An aspartate on a helix, in a patch lined with lysines and glutamates, marked the site for a nanobody on an Rrf2 family transcriptional regulator from the Parcubacteria group. Nothing was measured: every structure and every effect on binding came from a model.

Target: MMFTTKTEYGMRAMLALLKADEKNPLSLAQIAKEEHISQPYLERLFKQLKTDGLVKSAKGSSGGYYLARKPQDINMFEIVEALEGPLSVFYCMSEGARKMVCTPTRCLTKNVWHELQANIIKTLRKFTLADLA

Starting nanobody: QVQLQESGGGLVQAGGSLRLSCAASGSISSMRYATWYRQAPGKQREWVATMTKGGSINYASSVEGRFTLSRDNAKNTVYLQMNSLKPEDTAVYYCNLGNSADEYWGQGTQVTVSS

Co-folded model of the target and the binder:
């Protein structure tokens, strides 16, 4: 598990959408100019955000984007998960993990890693896009 | 093209339960999110809950703890179990399914909660 620049840039791009709505969507070109992020990179980020239903596109790819719901209804965990994939603090805890790291008979530290992961998720879910504005 | 049909709405007394279904005319295995919205007369459409293919489920604060979103890919159906209903839950409920390329909407089902 790792938080990357995808998360930083994705959050900045979504904050830019606070001024947009379905009637007045914001284009990727405008976000790219305002946030100094390459438009091809934004296209990749927005594909991931749209895949998880966090943003919607207006008609056509050049028609712009808007948030799928109010900023106070979008928590930080949703954004991280859309951009970075399933959160895992340790290899053997990832979705679809093979059992090779922790033996099936005993994994004495699994409870610690599970609790840490749960607390990280809980913390990320406390904050919304509106809290960052 | 996938068509969505909501069902399971109706009139129910406060404190009661309803289960809404959103049946798709084709496979929903490629759909990456499933969302319910609702809209009361004279009000803006309001987000209720979303499930992603990764398994995360998120609810609006007004329904959390009372509503449960689920999905049955074999039946191409998304469900919204609504418990402890309140008059404030009265609305037309819409399902919305999609991915990066496609987005589909149902026609809506009326839920009326009487006091």
């Amino acid at each position: 598990m790792m938080f990357t620049t995808k998360t930083e840039y994705g959050m900045r791009a979504m904050l830019a959408l606070l001024k947009a709505d379905e009637k007045n969507p914001l284009s990727l070109a405008q976000i790219a100019k305002e946030e100094h992020i390459s438009q091809p990179y934004l296209e990749r980020l927005f594909k991931q955000l749209k895949t998880d239903g966090l943003v919607k596109s207006a008609k056509g790819s050049s028609g712009g984007y808007y948030l799928a719901r109010k900023p106070q209804d979008i928590n930080m965990f949703e954004i991280v998960e859309a951009l970075e994939g399933p959160l895992s603090v340790f290899y053997c805890m990832s979705e679809g993990a093979r059992k090779m790291v922790c033996t099936p008979t005993r994994c004495l530290t699994k409870n610690v890693w599970h609790e840490l992961q749960a607390n990280i998720i809980k913390t990320l879910r406390k904050f919304t896009l509106a809290d960052l504005a | 093209q996938v068509q969505l049909q909501e069902s399971g709405g109706g009139l129910v007394q406060a404190g009661g339960s309803l289960r809404l279904s959103c049946a798709a005319s084709g496979s929903i295995s490629s759909m990456r999110y499933a969302t319910w919205y609702r809209q009361a007369p004279g009000k803006q459409r309001e987000w209720v809950a979303t499930m992603t293919k990764g398994g995360s489920i998120n609810y609006a604060s007004s329904v959390e703890g009372r509503f449960t979103l689920s999905r049955d890919n074999a039946k191409n159906t998304v469900y919204l179990q609504m418990n402890s209903l309140k008059p404030e839950d009265t609305a037309v409920y819409y399902c919305n399914l999609g991915n990066s390329a496609d987005e589909y909407w149902g026609q809506g089902t009326q839920v009326t909660v009487s006091s």

Numbering runs sequentially along each chain, without an antibody scheme. Initially, the nanobody's Y33 and T52 rested on that aspartate, the target's D52. CDR2 also reached the target's E78 and E81, and CDR3 its K47, K50 and K56. Each mutant was built on the best design so far and compared with it.

The first mutant paired K53R in CDR2 with E103D in CDR3 and was predicted to boost binding. Neither residue at position 53 made a steady contact, while the shorter D103 kept the salt bridge to the target's K56 but no longer packed against it. These contacts did not explain the gain. Both replacements were carried forward.

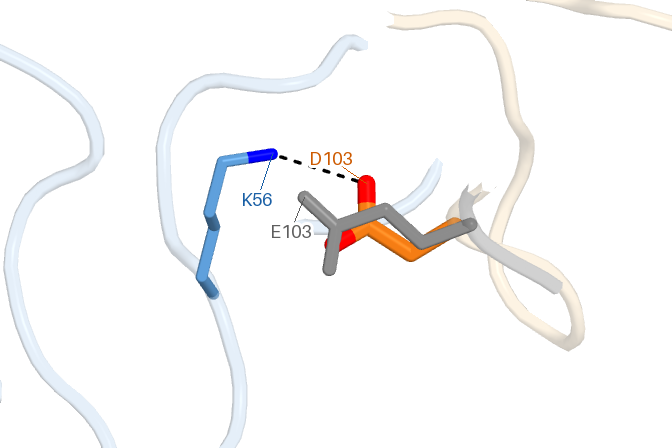
E103D beside the target's K56, with the old side chain gray, the new one orange and target residues blue. Throughout, dashed lines are the polar contacts of just the one model drawn; some don't hold up in repeat predictions, and the text doesn't count them.

N96T, in CDR3, was predicted to diminish binding sharply. Asparagine had hydrogen-bonded to the target's K56, and with threonine the complex could not be placed reliably. The shorter, branched side chain may have been unable to reach the lysine.

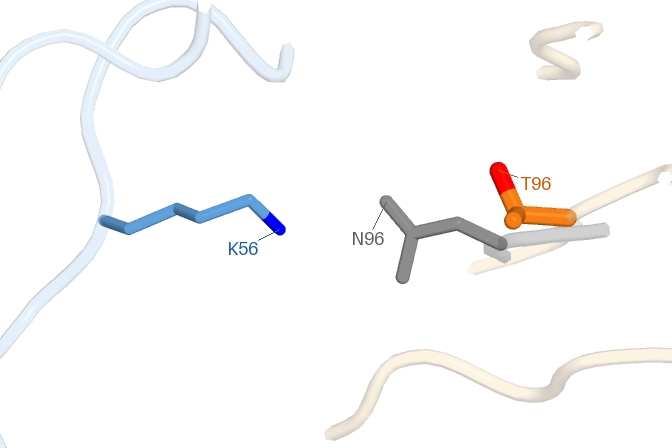
N96T beside the target's K56.

With G54F in CDR2 came a predicted boost in binding. Glycine had made no lasting contact, whereas the ring lay against the target's E81, G85 and P86, plausibly burying exposed surface. The nanobody's T52 gained a hydrogen bond to the target's E81, and R53 engaged the target's T51 and D52. Despite lost links to the target's E22 and E78, F54 joined the best design so far.

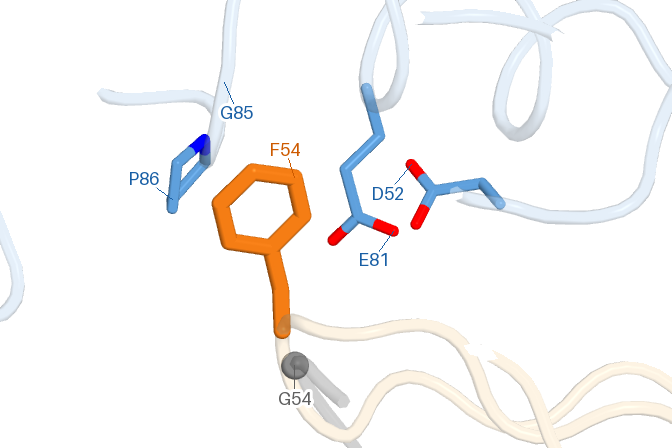
G54F with the target's D52, E81, G85 and P86.

Combining Y33R in CDR1 with N58L in CDR2 greatly diminished predicted binding. R33 still lay on the target's D52 and G53, but the nanobody's R32, Y37 and R53 each lost a contact. L58 stayed against the target's E78 but, having no polar group, gave up the hydrogen bond to its R125. Either replacement could have been responsible.

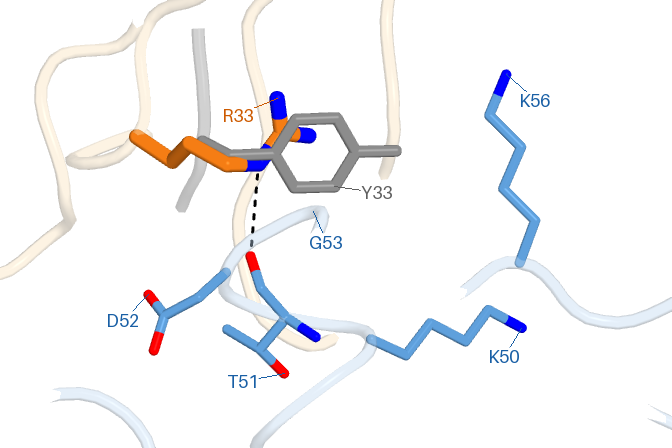
Y33R with the target's K50, T51, D52, G53 and K56.

A steep drop in binding was predicted for S56G in CDR2. Removing the hydroxyl removed a hydrogen bond to the target's E81. The nanobody's T52 also lost its bond to that glutamate, and R53 its backbone bond to the target's D52, suggesting that the serine helped seat the loop.

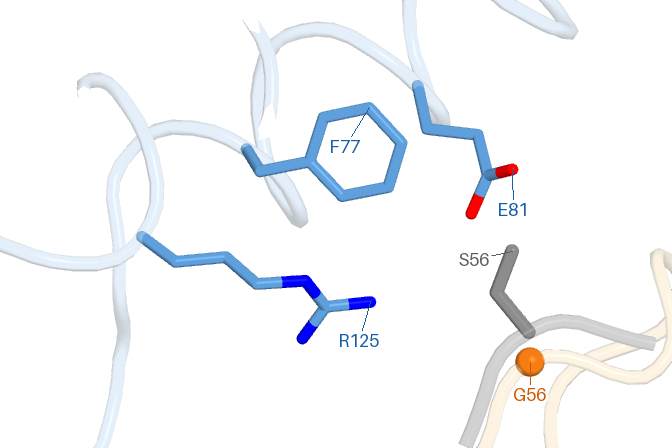
S56G with the target's F77, E81 and R125.

The CDR2 pair T50N and R53K was predicted to diminish binding severely. Position 50 only grazed the target with either side chain. R53 had packed on the target's T51 and D52 and bonded to D52 and the backbone of A82, whereas lysine kept just the salt bridge to D52. CDR3 also lost contacts with the target's K47, K50 and K56.

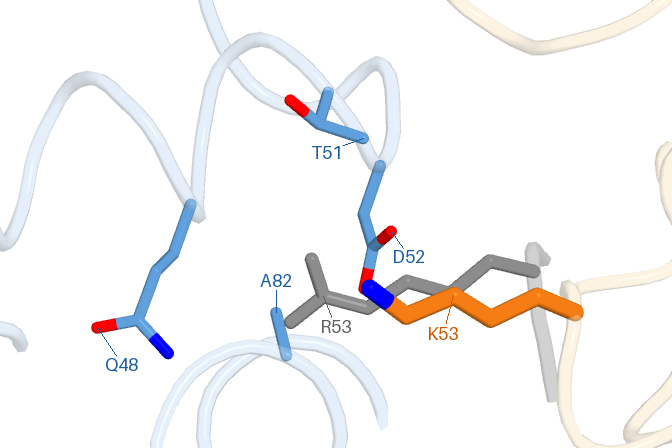
R53K with the target's Q48, T51, D52 and A82.

S56Y, together with the reversion D103E, left predicted binding much diminished. Tyrosine traded serine's hydrogen bond to the target's E81 for packing on its F77, E81 and I121, while E103 kept the salt bridge to the target's K56. R53 lost its backbone bond to the target's D52. The bulky ring may have nudged CDR2 aside, though this mutant did not separate the two replacements.

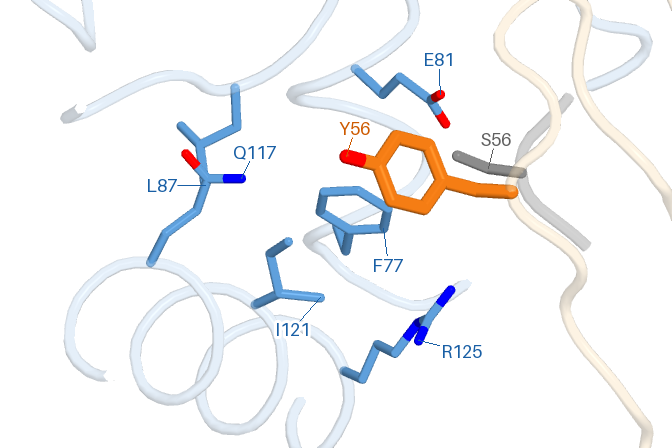
S56Y with the target's F77, E81, L87, Q117, I121 and R125.

In CDR3, S100G was predicted to diminish binding. Serine had packed on the target's K47 and bonded through its backbone to the target's K50, while glycine merely brushed the target's K50 and T51. Glycine has the same backbone groups, so its flexibility may have let the loop drift.

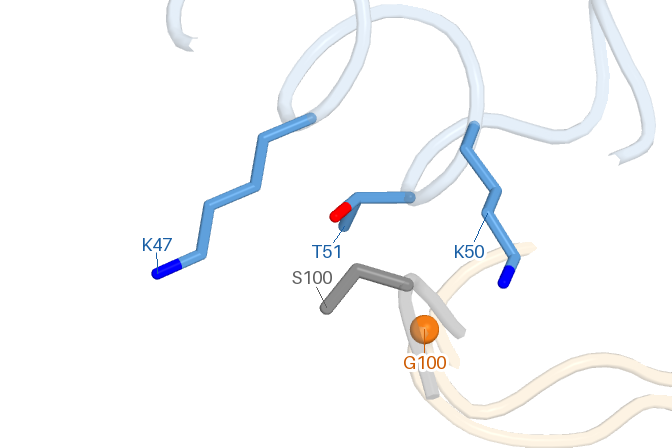
S100G with the target's K47, K50 and T51.

For S56D, the model predicted greatly diminished binding and found no dependable arrangement of the complex. A carboxylate stood in for the hydroxyl that had bonded to the target's E81, and the two acids probably repelled each other.

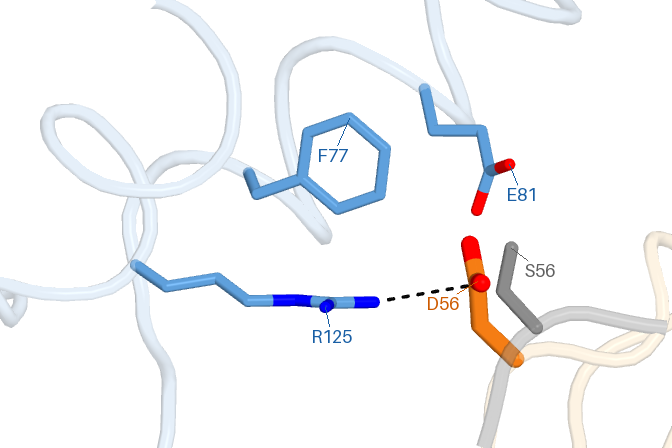
S56D with the target's F77, E81 and R125.

R53K alone was predicted to diminish binding strongly. Arginine's links to the target's T51, D52 and A82 vanished, and lysine found no stable partner, although the nanobody's R32 formed a salt bridge to the target's D52. Positive charge was apparently not enough, perhaps because arginine's longer reach and flat guanidinium group can serve several partners at once.

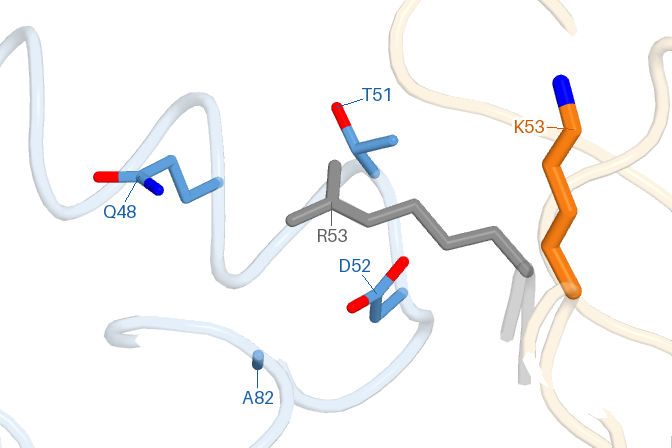
R53K with the target's Q48, T51, D52 and A82.

T50E brought a large fall in predicted binding, with no trustworthy model of the complex. Threonine had sat in faint contact with the target's D52 and R69. A longer, acidic side chain may have crowded this space or been repelled by the nearby aspartate.

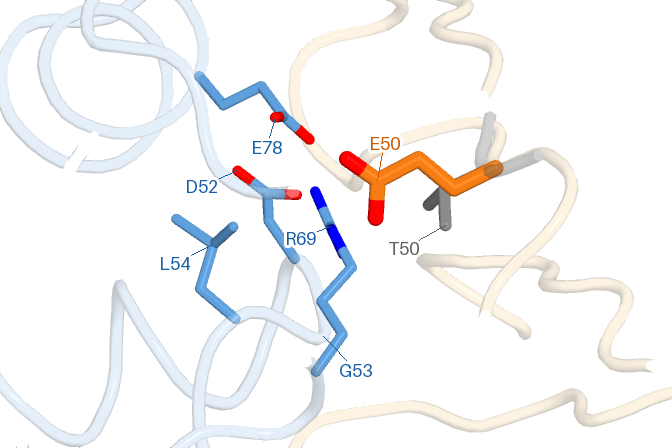
T50E laid onto the earlier design's pose, with the target's D52, G53, L54, R69 and E78.

The mutant carrying Y33W and, in CDR3, G98R was predicted to diminish binding. Tryptophan covered the target's T51 and D52 rather than D52 and G53, and R98 reached the backbone of the target's T51, where glycine had made no steady contact. The nanobody shifted, gaining bonds from S61 to the target's D73 but losing contacts from R32, Y37 and R53. Either larger side chain could have forced the move.

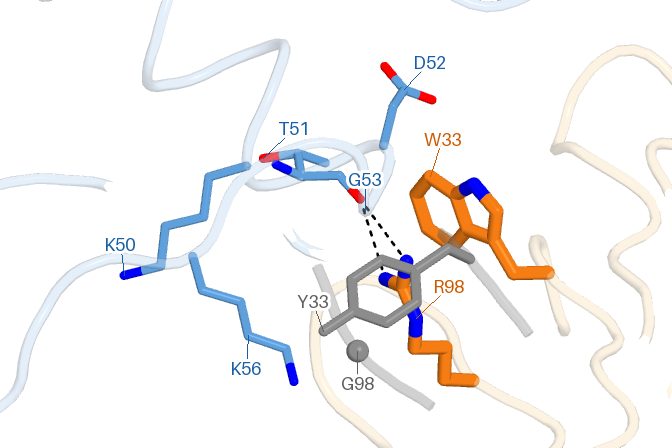
Y33W and G98R with the target's K50, T51, D52, G53 and K56.

Predicted binding was sharply diminished by Y33L. Leucine touched the target's D52 but no longer its G53. The nanobody's R32 and R53 came off the target's T51, and Y37 lost its bond to the backbone of the target's A68. A hydrophobic side chain evidently could not stand in for the tyrosine ring.

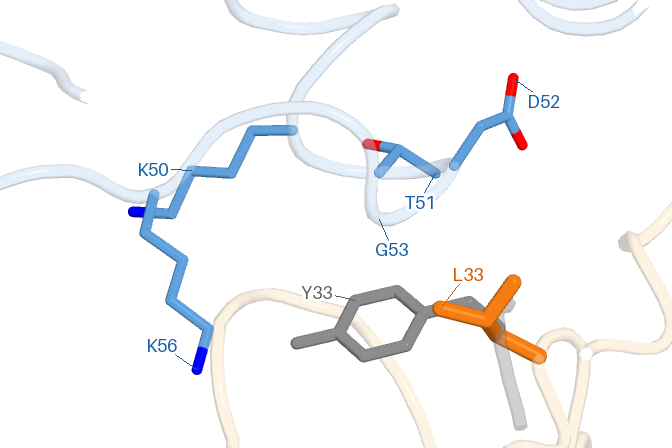
Y33L with the target's K50, T51, D52, G53 and K56.

R53L was likewise predicted to diminish binding greatly. Shorter and uncharged, leucine held none of arginine's contacts, and the nanobody's T52 lost its bond to the target's E81. Regained links to the target's E22 and E78 did not compensate.

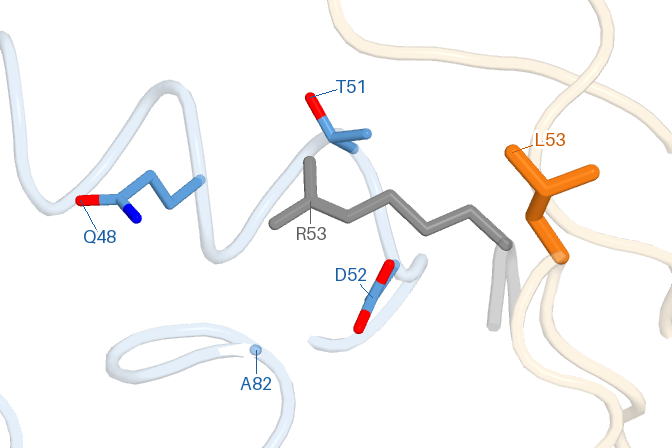
R53L with the target's Q48, T51, D52 and A82.

With Y33D, predicted binding fell steeply. In place of a ring lying over the target's D52 and G53, a negative charge sat close to that aspartate, probably adding repulsion to the loss of packing. The nanobody's R32, Y37 and R53 again lost contacts.

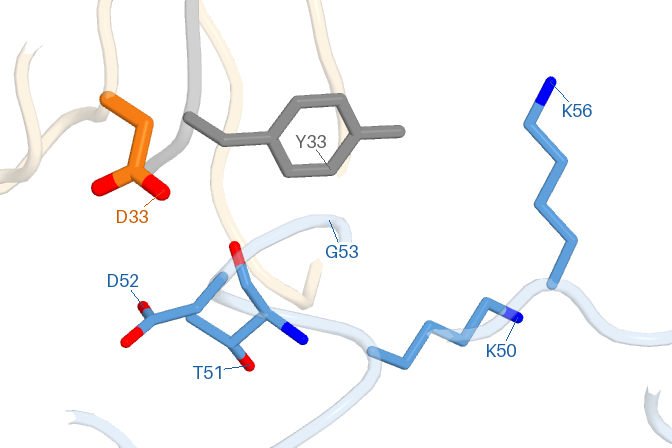
Y33D with the target's K50, T51, D52, G53 and K56.

Y33N, too, was predicted to diminish binding severely. The neutral amide hydrogen-bonded to the backbone of the target's D52, but tyrosine's packing was gone, along with contacts from R32, Y37 and R53. Every mutant at this position had cost those three residues a contact, suggesting that tyrosine's shape set how the nanobody sat.

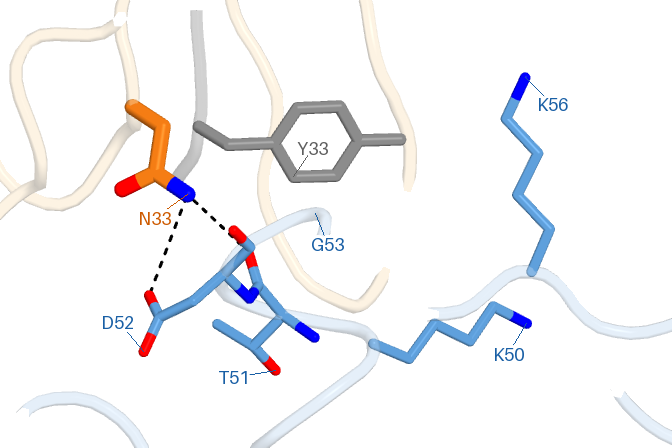
Y33N with the target's K50, T51, D52, G53 and K56.

T52N, in CDR2, was predicted to boost binding. Like threonine, asparagine packed on the target's D52 and hydrogen-bonded to its E81. The amide may have offered better geometry, but the unchanged contacts left the gain unexplained. This mutant became the best design so far.

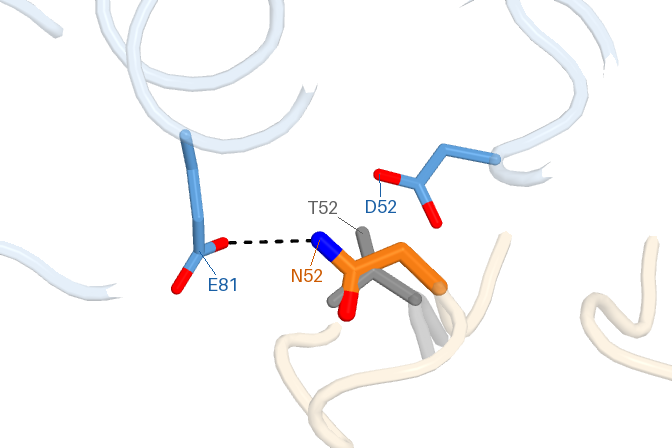
T52N with the target's D52 and E81.

The model predicted that R53Y would diminish binding. Tyrosine kept the packing on the target's T51 and the backbone bond to its D52. It lost the salt bridge to that aspartate, the bond to the backbone of the target's A82, and a bond that arginine by then made to the target's Q48. The ring seemed to supply arginine's bulk without its polar network.

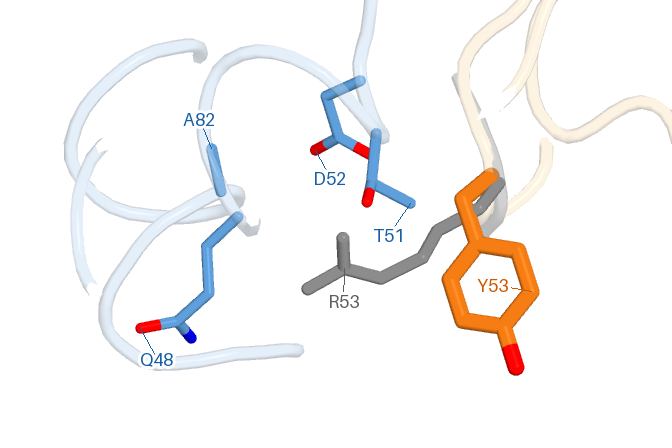
R53Y with the target's Q48, T51, D52 and A82.

The best design overall carried T52N, K53R, G54F and E103D. It had a confidently modelled interface and was predicted to bind far better than the starting nanobody.

Final nanobody: QVQLQESGGGLVQAGGSLRLSCAASGSISSMRYATWYRQAPGKQREWVATMNRFGSINYASSVEGRFTLSRDNAKNTVYLQMNSLKPEDTAVYYCNLGNSADDYWGQGTQVTVSS

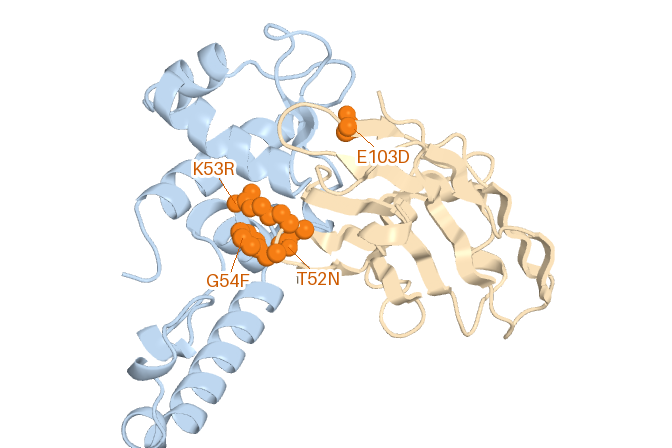
The final complex, with the target pale blue, the nanobody pale orange and side chains that differ from the start as orange spheres.

The predictions favored a nanobody built around the target's D52 and E81. Tyrosine at nanobody position 33 covered the aspartate, arginine at 53 paired with it and reached its neighbors, and phenylalanine at 54 lay over the target's E81, G85 and P86. That glutamate was best served by small, neutral hydrogen-bond donors, asparagine at 52 and serine at 56. In CDR3, the favored design met the target's K56 with asparagine at 96 and aspartate at 103, and kept serine at 100 against the target's K47 and K50.

The predictions argued against acids at nanobody positions 33, 50 and 56, all near target carboxylates, against glycine at 56 or 100, and against threonine at 96. They also disfavored substitutes for Y33 or R53 that kept only part of their chemistry, such as hydrophobicity or charge alone.